# Editing an antibody Fv against a Chthoniobacterales response regulator

The target was a response regulator transcription factor from a Chthoniobacterales bacterium, possibly a single domain of it.

Target: MRVLIADDERAFATTFADLLRSCGHEVVDVVFSGLDAIRSYHRHRPDVVLMDFNMARLNGLTACRNILSSDPAGRIIFLTGVSNAADLDPLLSGAIASLRKPIKVQELEDVLRNLQGGPAAPAQADGK

Starting heavy (HC) and light (LC) chains, each numbered sequentially: VH: QVQLKESGPGLVAPSQSLSITCTVSGFSLTSFNINWVRQPPEKGLEWLGMITNLGETLYNSALKSRLSITKDNSKSQVFLKMNSLQTDDTARYYCAMTFGNPGFWYWGQGTLVTVSA VL: NIMMTQSPSSLAVSAGEKVTMSCKSSQSLLWEGGTINALAWYQQKPGQSPKLLIYWASTRASGVPDRFTGSGSGTDFTLTINSVQTEDLAVYYCHQALSGITFGGGTKLEIK

The two are predicted to dock like this:
């Protein structure tokens, strides 16, 4: 998958980008702010965005909503160090998932597999 | 294939506690959120709450004091507990999930819980 | 608390007719600074679980026939069925997903 990483923890973001590349993913950009996430999304049109929830200046929720307002097909996974249901509600944000830092590669790959795998479009999601 | 199935007690006396289990398959509870929704007979849908893939919860504010949602990721099970049941808690209880964004894409068949003396 | 009001509570039409039903919220469902409304529509056929039809007010869920159209913004939303089929007999619910989840009371559609 083509992946955009947006996380203001620079050492983590860079190291995790290298790990993802070693697992066969393309990291199209690594950015350190919500504003740069929005700009990089429009430039690169990644398959998925790994978005830190708590970024300075423009937080991940606001960046997520901005991206989805311009591209409703966008796929965003929140990254969080400390989570709170009220602050981080994937159902309400439009994000497809949230993952707790430090992120295990297997957790991310499970989510990414679900985005690529499974039955054809869920036309019969209710089992019909 | 994504599936959810609710299992509950059927009949419960007033003032007792309700426990319902949602068993999921075809996905990991570490990747996706589970919601609880109930529907009284011949009435509309009421959202009860959710548990995130990270184990955090959000509840319907009107019911928060009586609700507890927990899960066991290794068993692929989500648990709803509701205390102090009354007859107006009689409903079909559903678990439902988002798959990607927004809305409830997958629903269980629901389990009927009747609260009767 | 965001309240959701659906109208009418029920209606009956003949197959092939156009149907509209309303969902109104007590406050705007528009994402701040955006164009997306946090509203979804569901169909519940007799004896079945609900099925997602429309999300973000106007985006059809995968596999939903194109006769189903969602519209509206802010506080006023409409579900339209352009040529009702007999299998469309159901109760239709909206919900908001801006702050928690709140369902409307439903609109029952009957086919004459």
């Amino acid at each position: 998958m083509r992946v955009l990483i947006a996380d203001d923890e620079r050492a983590f973001a860079t190291t995790f980008a290298d790990l993802l590349r070693s697992c066969g993913h393309e990291v199209v950009d690594v950015v350190f702010s919500g504003l740069d996430a929005i700009r990089s999304y429009h430039r690169h049109r990644p398959d998925v965005v790994l978005m830190d929830f708590n970024m300075a200046r423009l937080n991940g929720l606001t960046a997520c909503r901005n991206i989805l307002s311009s591209d409703p097909a966008g796929r965003i996974i929140f990254l969080t160090g400390v989570s709170n249901a009220a602050d981080l509600d994937p159902l309400l944000s439009g994000a497809i998932a949230s993952l707790r830092k430090p992120i295990k590669v297997q957790e991310l790959e499970d989510v990414l597999r679900n985005l690529q795998g499974g039955p054809a479009a869920p036309a019969q999601a209710d089992g019909k | 294939q994504v599936q959810l199935k609710e299992s509950g007690p059927g009949l419960v006396a007033p003032s007792q506690s309700l426990s319902i289990t949602c068993t999921v398959s075809g996905f990991s509870l570490t990747s996706f959120n589970i919601n609880w929704v109930r529907q009284p007979p011949e009435k509309g849908l009421e959202w009860l709450g959710m548990i995130t893939n990270l184990g955090e919860t959000l509840y319907n504010s009107a019911l928060k004091s009586r609700l507890s949602i927990t899960k066991d990721n290794s068993k692929s099970q989500v648990f709803l507990k509701m205390n102090s049941l009354q007859t107006d808690d009689t409903a079909r209880y559903y678990c439902a999930m988002t798959f990607g964004n927004p809305g409830f894409w997958y629903w269980g068949q629901g389990t009927l819980v009747t609260v009767s003396a | 608390n965001i309240m959701m009001t659906q109208s009418p509570s029920s209606l009956a039409v003949s197959a092939g007719e156009k149907v509209t039903m309303s969902c109104k919220s007590s406050q705007s469902l528009l994402w701040e600074g955006g164009t997306i409304n946090a509203l979804a529509w569901y169909q519940q056929k007799p004896g079945q679980s609900p099925k997602l039809l429309i999300y973000w007010a106007s985006t059809r869920a995968s596999g939903v026939p194109d006769r189903f159209t969602g519209s509206g913004s802010g506080t006023d939303f409409t579900l339209t069925i352009n040529s009702v089929q007999t299998e469309d007999l159901a109760v239709y619910y909206c919900h908001q997903a801006l702050s928690g989840i709140t369902f409307g009371g439903g609109t029952k559609l009957e086919i004459k």

All structures and binding effects described here were computed, and none was measured.

## Round 1: HC asparagine 33 to arginine, LC isoleucine 101 to valine

The starting design, the current lead, had no reliable placement on the target, so HC Asn33 (CDR-H1) and LC Ile101 (CDR-L3) had no known partners. The variant ranked lower and was no easier to place.

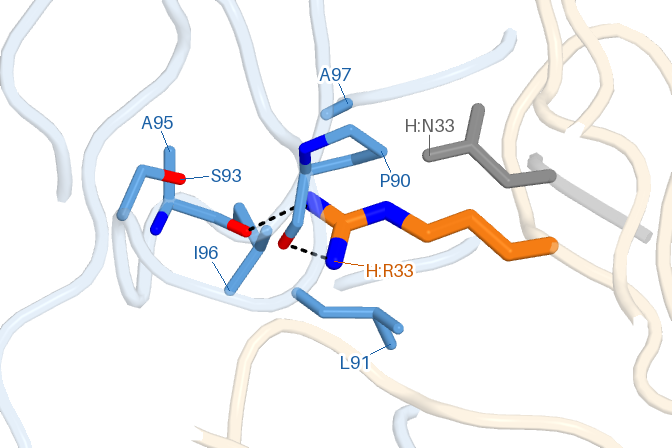
HC asparagine 33 to arginine near target Pro90, Leu91 and Ile96, with the old side chain gray, the new one orange and target residues blue. Each close-up shows one of several predicted models, with close polar atoms joined by dashes; only those that persist from model to model count as bonds in the text.

## Round 2: HC methionine 50 to asparagine, HC glycine 103 to leucine

CDR-H2 traded a hydrophobic side chain for an amide, and CDR-H3 gave up a flexible glycine. This pair ranked lower, with no dependable contacts to explain why.

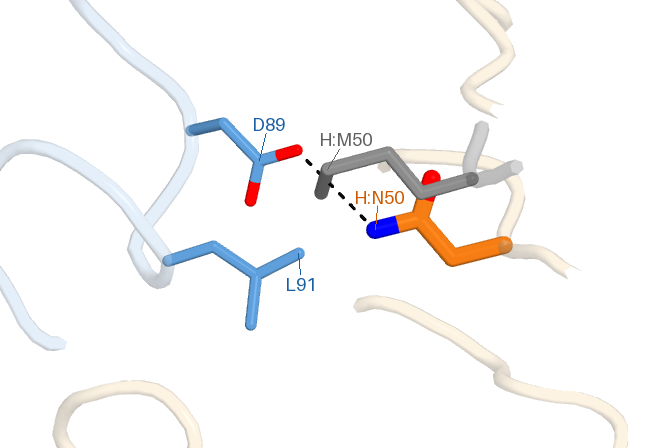
HC methionine 50 to asparagine, with target Asp89 and Leu91.

## Round 3: HC glutamate 56 to aspartate, LC tryptophan 31 to serine

These edits shortened a CDR-H2 acid and removed a CDR-L1 aromatic ring. The result ranked lower, its binding mode still unresolved.

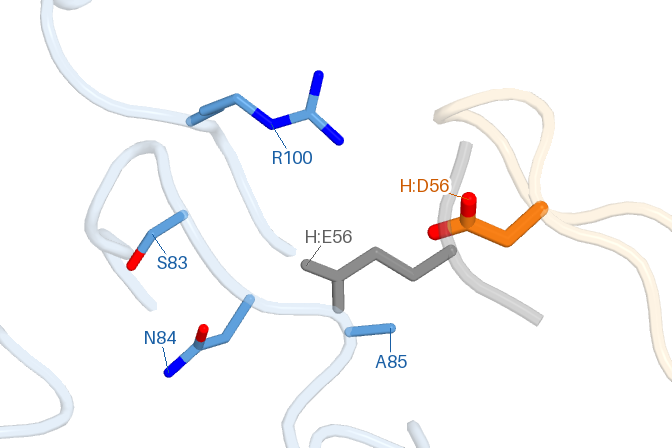
HC glutamate 56 to aspartate, with target Ser83, Asn84, Ala85 and Arg100.

## Round 4: LC threonine 35 to valine, LC leucine 98 to serine

CDR-L1 lost a hydroxyl while CDR-L3 gained one. The design ranked below the current lead, and no clear interface emerged.

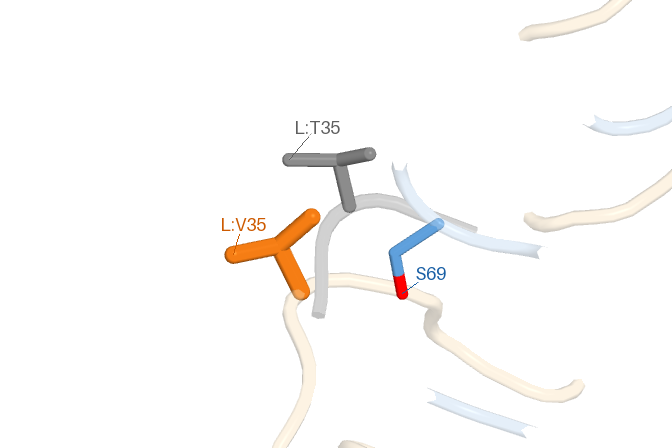
LC threonine 35 to valine, beside target Ser69.

## Round 5: HC phenylalanine 32 to tryptophan, LC tryptophan 31 to tyrosine

One aromatic grew in CDR-H1 and another shrank in CDR-L1. A lower ranking followed, and docking remained uncertain.

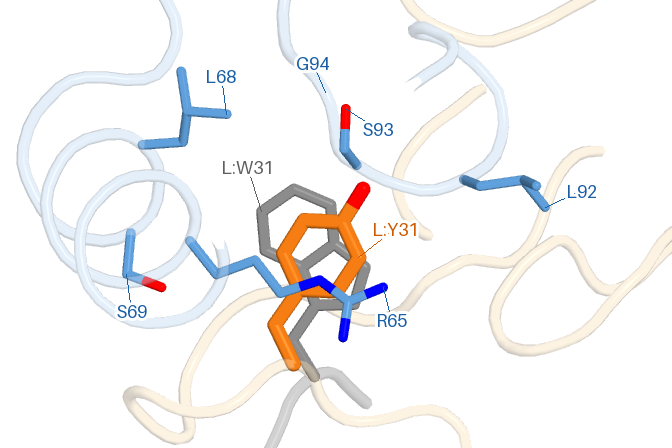
LC tryptophan 31 to tyrosine, with target Arg65, Leu68 and Ser93.

## Round 6: HC phenylalanine 27 to leucine, HC phenylalanine 32 to histidine

Two CDR-H1 phenyl rings were replaced, one by an aliphatic group and one by a polar ring. The variant ranked about level, still without a settled orientation, and was not kept.

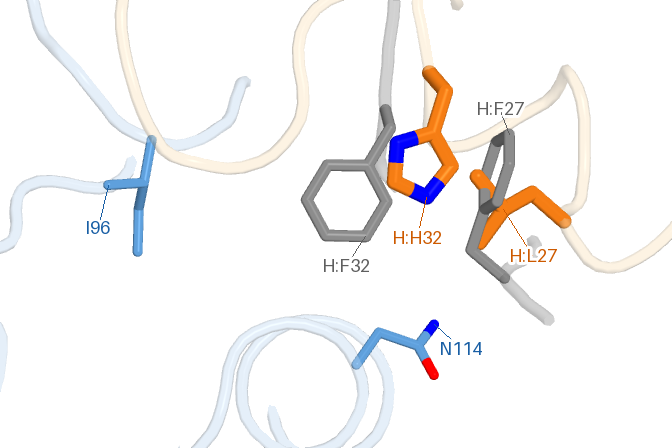
HC phenylalanine 27 to leucine and phenylalanine 32 to histidine, with target Ile96 and Asn114.

## Round 7: LC tryptophan 31 to tyrosine, LC alanine 97 to tyrosine

The CDR-L1 tyrosine returned, paired with much more bulk in CDR-L3. Together they ranked lower and yielded no trustworthy contacts.

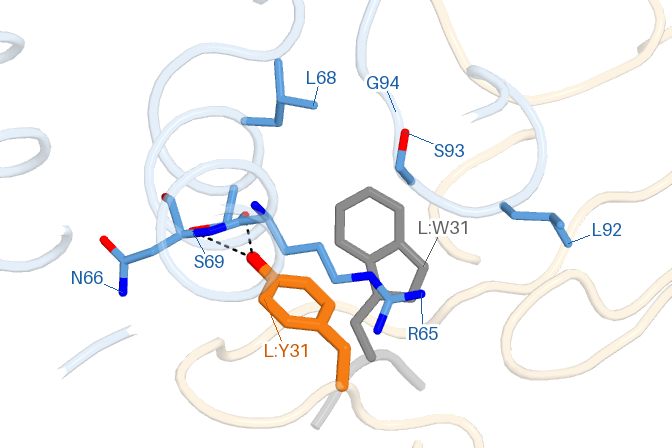
LC tryptophan 31 to tyrosine, with target Arg65, Asn66, Leu68 and Ser93.

## Round 8: HC glutamate 56 to aspartate, HC phenylalanine 104 to leucine

Neither HC Glu56 nor HC Phe104, in CDR-H3, had assignable partners. The ranking was essentially unchanged, so the current lead stayed.

This variant did, however, settle onto the target. HC Asp56 lay against target Asn84 and Ala85, hydrogen-bonded to the Ala85 backbone and formed a salt bridge with Arg100. HC Leu104 grazed target Leu91. These plausible contacts brought no predicted advantage.

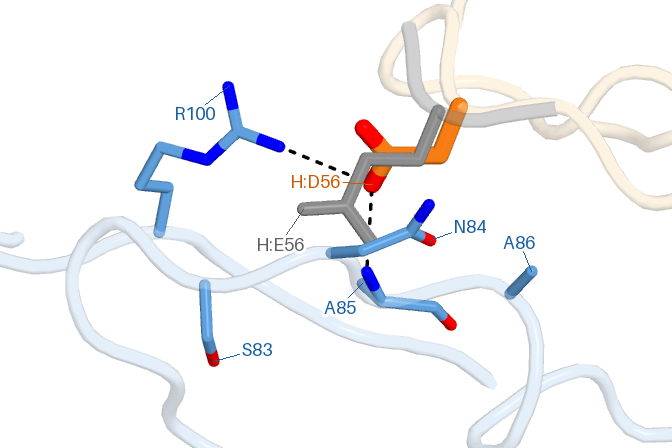
HC glutamate 56 to aspartate, with target Asn84, Ala85 and Arg100.

## Round 9: HC glutamate 56 to aspartate, LC alanine 97 to tyrosine

The shorter CDR-H2 acid was now combined with the bulky CDR-L3 ring. The combination ranked lower and could not be placed reliably.

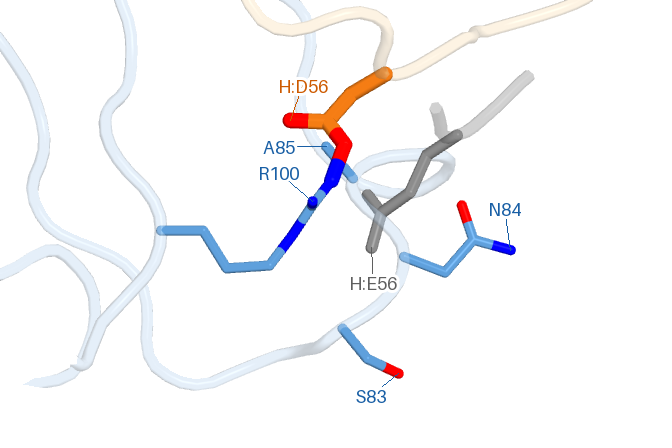
HC glutamate 56 to aspartate, near target Ser83, Asn84, Ala85 and Arg100.

## Round 10: HC serine 31 to tryptophan, LC glycine 100 to lysine

Two small residues without established contacts, in CDR-H1 and CDR-L3, gave way to large ones. The design ranked far higher and became the current lead, carrying both edits.

The complex was now well defined. HC Trp31 hydrogen-bonded to target Glu107 and rested on Asp110, Val111 and Asn114 of the same helix. An indole offers both a broad face and an NH donor, which suits this partly hydrophobic, partly acidic surface. LC Lys100 only brushed target Leu92, so the tryptophan seemed the likelier contributor, though it was not tested alone.

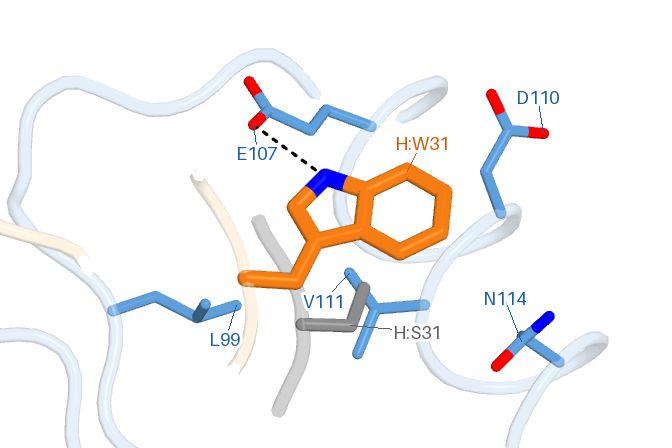
HC serine 31 to tryptophan, with target Glu107, Asp110, Val111 and Asn114.

## Round 11: HC threonine 98 to glycine, LC serine 62 to aspartate

HC Thr98 in CDR-H3 had packed against target Leu91, and LC Ser62 in CDR-L2 had hydrogen-bonded to the backbone of target Pro119. The variant ranked far lower.

Its position on the target became uncertain. Glycine removes the packing side chain and may loosen the loop, while aspartate normally cannot donate a hydrogen bond as serine does. Either could have been responsible.

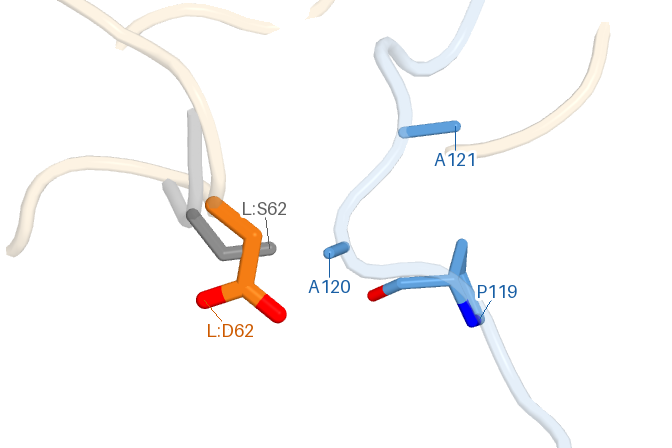
LC serine 62 to aspartate, overlaid on the earlier design's pose, with target Pro119, Ala120 and Ala121.

## Round 12: HC phenylalanine 32 to tyrosine, LC isoleucine 36 to valine

HC Phe32 had sat on target Val111 and Leu115, and LC Ile36 in CDR-L1 on target Leu68 and Ser69. This pair ranked far below the current lead.

The defined binding mode disappeared. Valine may have been too short to maintain the packing, or the added hydroxyl may have fitted poorly; this round could not separate the two.

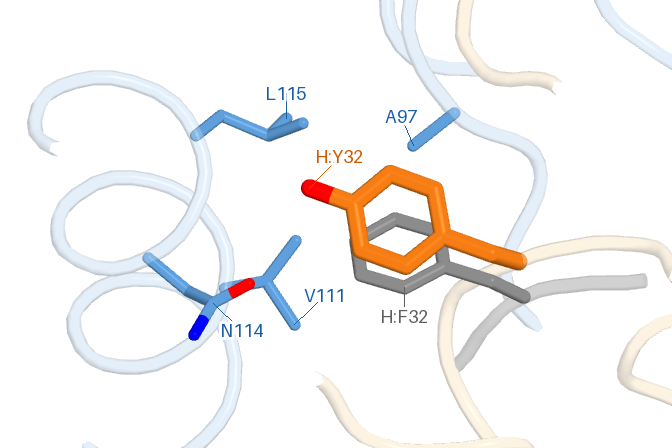
HC phenylalanine 32 to tyrosine, superposed on the earlier design's pose, with target Val111, Asn114 and Leu115.

## Round 13: HC glutamate 56 to aspartate, LC lysine 100 to glycine

HC Glu56 had packed against target Ser83 and Asn84 and hydrogen-bonded to the backbone of Asn84 and Ala85. LC Lys100 had skimmed target Leu92. The edited design ranked lower.

HC Asp56 kept only the Asn84 packing and the Ala85 bond, while LC Gly100 still skimmed Leu92. Farther away, HC Gly26 and Trp31 lost their bonds to target Asn114 and Glu107, and HC Phe32 left target Val111. The shorter acid may have reached the loop less well and shifted the antibody.

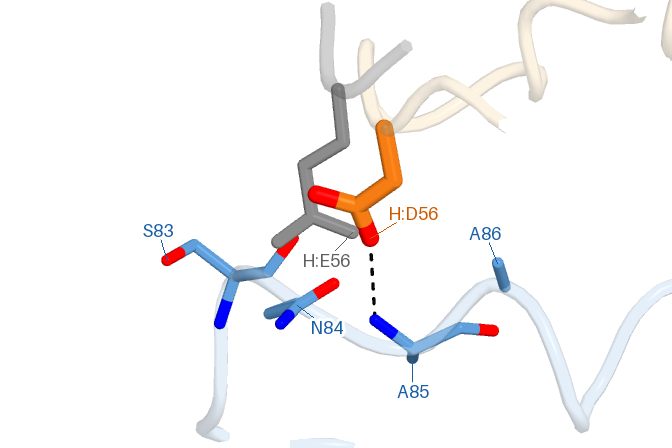
HC glutamate 56 to aspartate, with target Ser83 through Ala86.

## Round 14: HC leucine 54 to phenylalanine, LC lysine 100 to glycine

HC Leu54 in CDR-H2 had touched target Ala85 and Arg100, while LC Lys100 had only its marginal contact with target Leu92. Ranking higher, this variant became the current lead, with phenylalanine adopted and glycine restored.

HC Phe54 spread across target Thr80, Val82, Ser83, Ala85, Leu99 and Arg100, and its backbone hydrogen-bonded to Arg100. LC Gly100 still grazed target Leu92, LC Ala97 gained packing on target Leu91, and LC Ser62 lost its bond to target Pro119. The larger ring probably covered this patch better. Since the glycine appeared in both this round and the previous one, the HC edits likely explained their different outcomes.

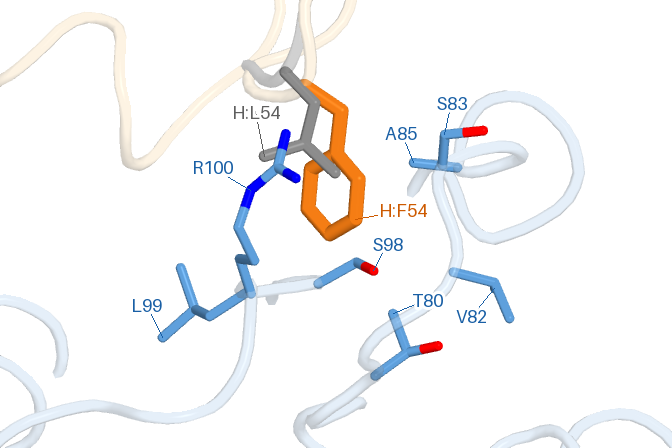
HC leucine 54 to phenylalanine, with target Thr80, Val82, Ala85, Leu99 and Arg100.

## Round 15: HC glutamate 56 to histidine, HC phenylalanine 104 to isoleucine

HC Glu56 had packed against and hydrogen-bonded to target Ser83, besides bonding to the backbone of Asn84 and Ala85. HC Phe104 had rested on target Leu91. These edits ranked far lower.

HC His56 touched Ser83 and Asn84 but bonded only to the Ser83 backbone, and HC Ile104 made no consistent contact. HC Thr52 left target Ala85, although HC Phe54 picked up target Ser98. Losing a carboxylate suited to backbone NH groups and losing a ring on Leu91 could both have contributed.

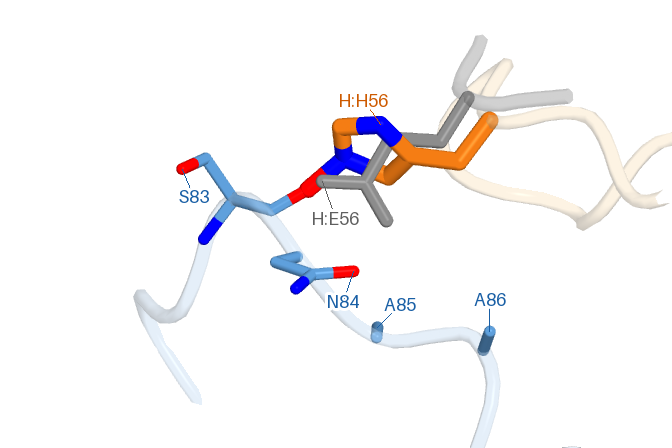
HC glutamate 56 to histidine, with target Ser83 through Ala86.

## Round 16: HC phenylalanine 32 to tyrosine, LC alanine 38 to serine

HC Phe32 had again lain against target Val111 and Leu115, while LC Ala38 in CDR-L1 had no steady partner. The pair ranked higher, and both edits entered the current lead.

HC Tyr32 kept the Leu115 packing and hydrogen-bonded to target Asn114, though it no longer packed on Val111. LC Ser38 just reached target Leu91. The new bond may have helped, but neither edit was isolated. Tyrosine's acceptance here cast suspicion on LC Val36 in round 12, with the caveat that the parent designs differed.

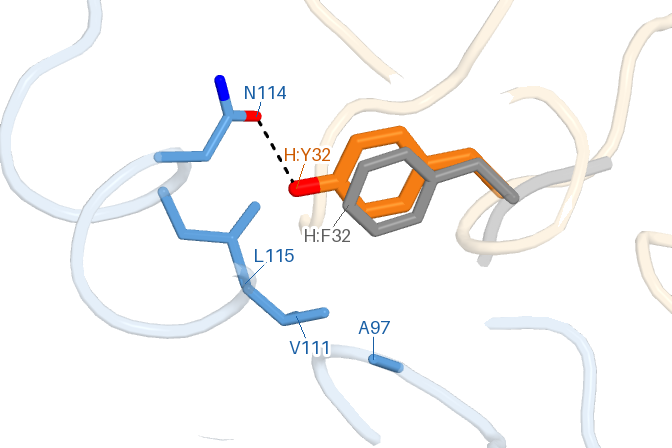
HC phenylalanine 32 to tyrosine, with target Val111, Asn114 and Leu115.

## The final design

The round 16 design was the best overall, ranking far higher than the start with a confidently predicted interface. It differed from the start by HC Trp31, Tyr32 and Phe54, and LC Ser38.

Final sequences: VH: QVQLKESGPGLVAPSQSLSITCTVSGFSLTWYNINWVRQPPEKGLEWLGMITNFGETLYNSALKSRLSITKDNSKSQVFLKMNSLQTDDTARYYCAMTFGNPGFWYWGQGTLVTVSA VL: NIMMTQSPSSLAVSAGEKVTMSCKSSQSLLWEGGTINSLAWYQQKPGQSPKLLIYWASTRASGVPDRFTGSGSGTDFTLTINSVQTEDLAVYYCHQALSGITFGGGTKLEIK

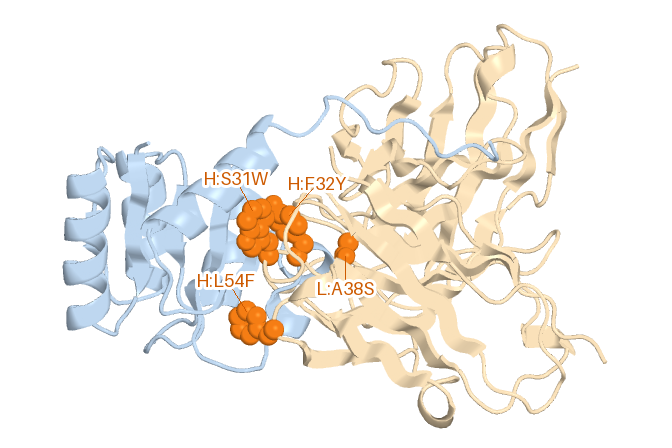
The final complex, with the target pale blue, the binder pale orange and side chains that differ from the start as orange spheres.

## What this target wants from a binder

The predictions favored aromatics with hydrogen-bond donors against the target helix spanning Glu107 to Leu115: tryptophan at HC 31 and tyrosine at HC 32, with HC Phe99 packing alongside. They also favored phenylalanine at HC 54 over target Thr80, Ala85, Leu99 and Arg100, and glutamate at HC 56 to reach the backbone of target Asn84 through Ala86.

Target Leu91 was a modelled packing hub, met by HC Thr98 and Phe104 and LC Ala97 and Ile101. Target Leu68 drew the large hydrophobic side chains of LC Trp31, Ile36 and Trp56. LC 100 appeared to need no side chain.

Since all edits came in pairs, the cautions are tentative. The predictions argued against shortening or neutralizing HC Glu56, trimming the residues on target Leu91 or Leu68, and placing tyrosine at LC 97.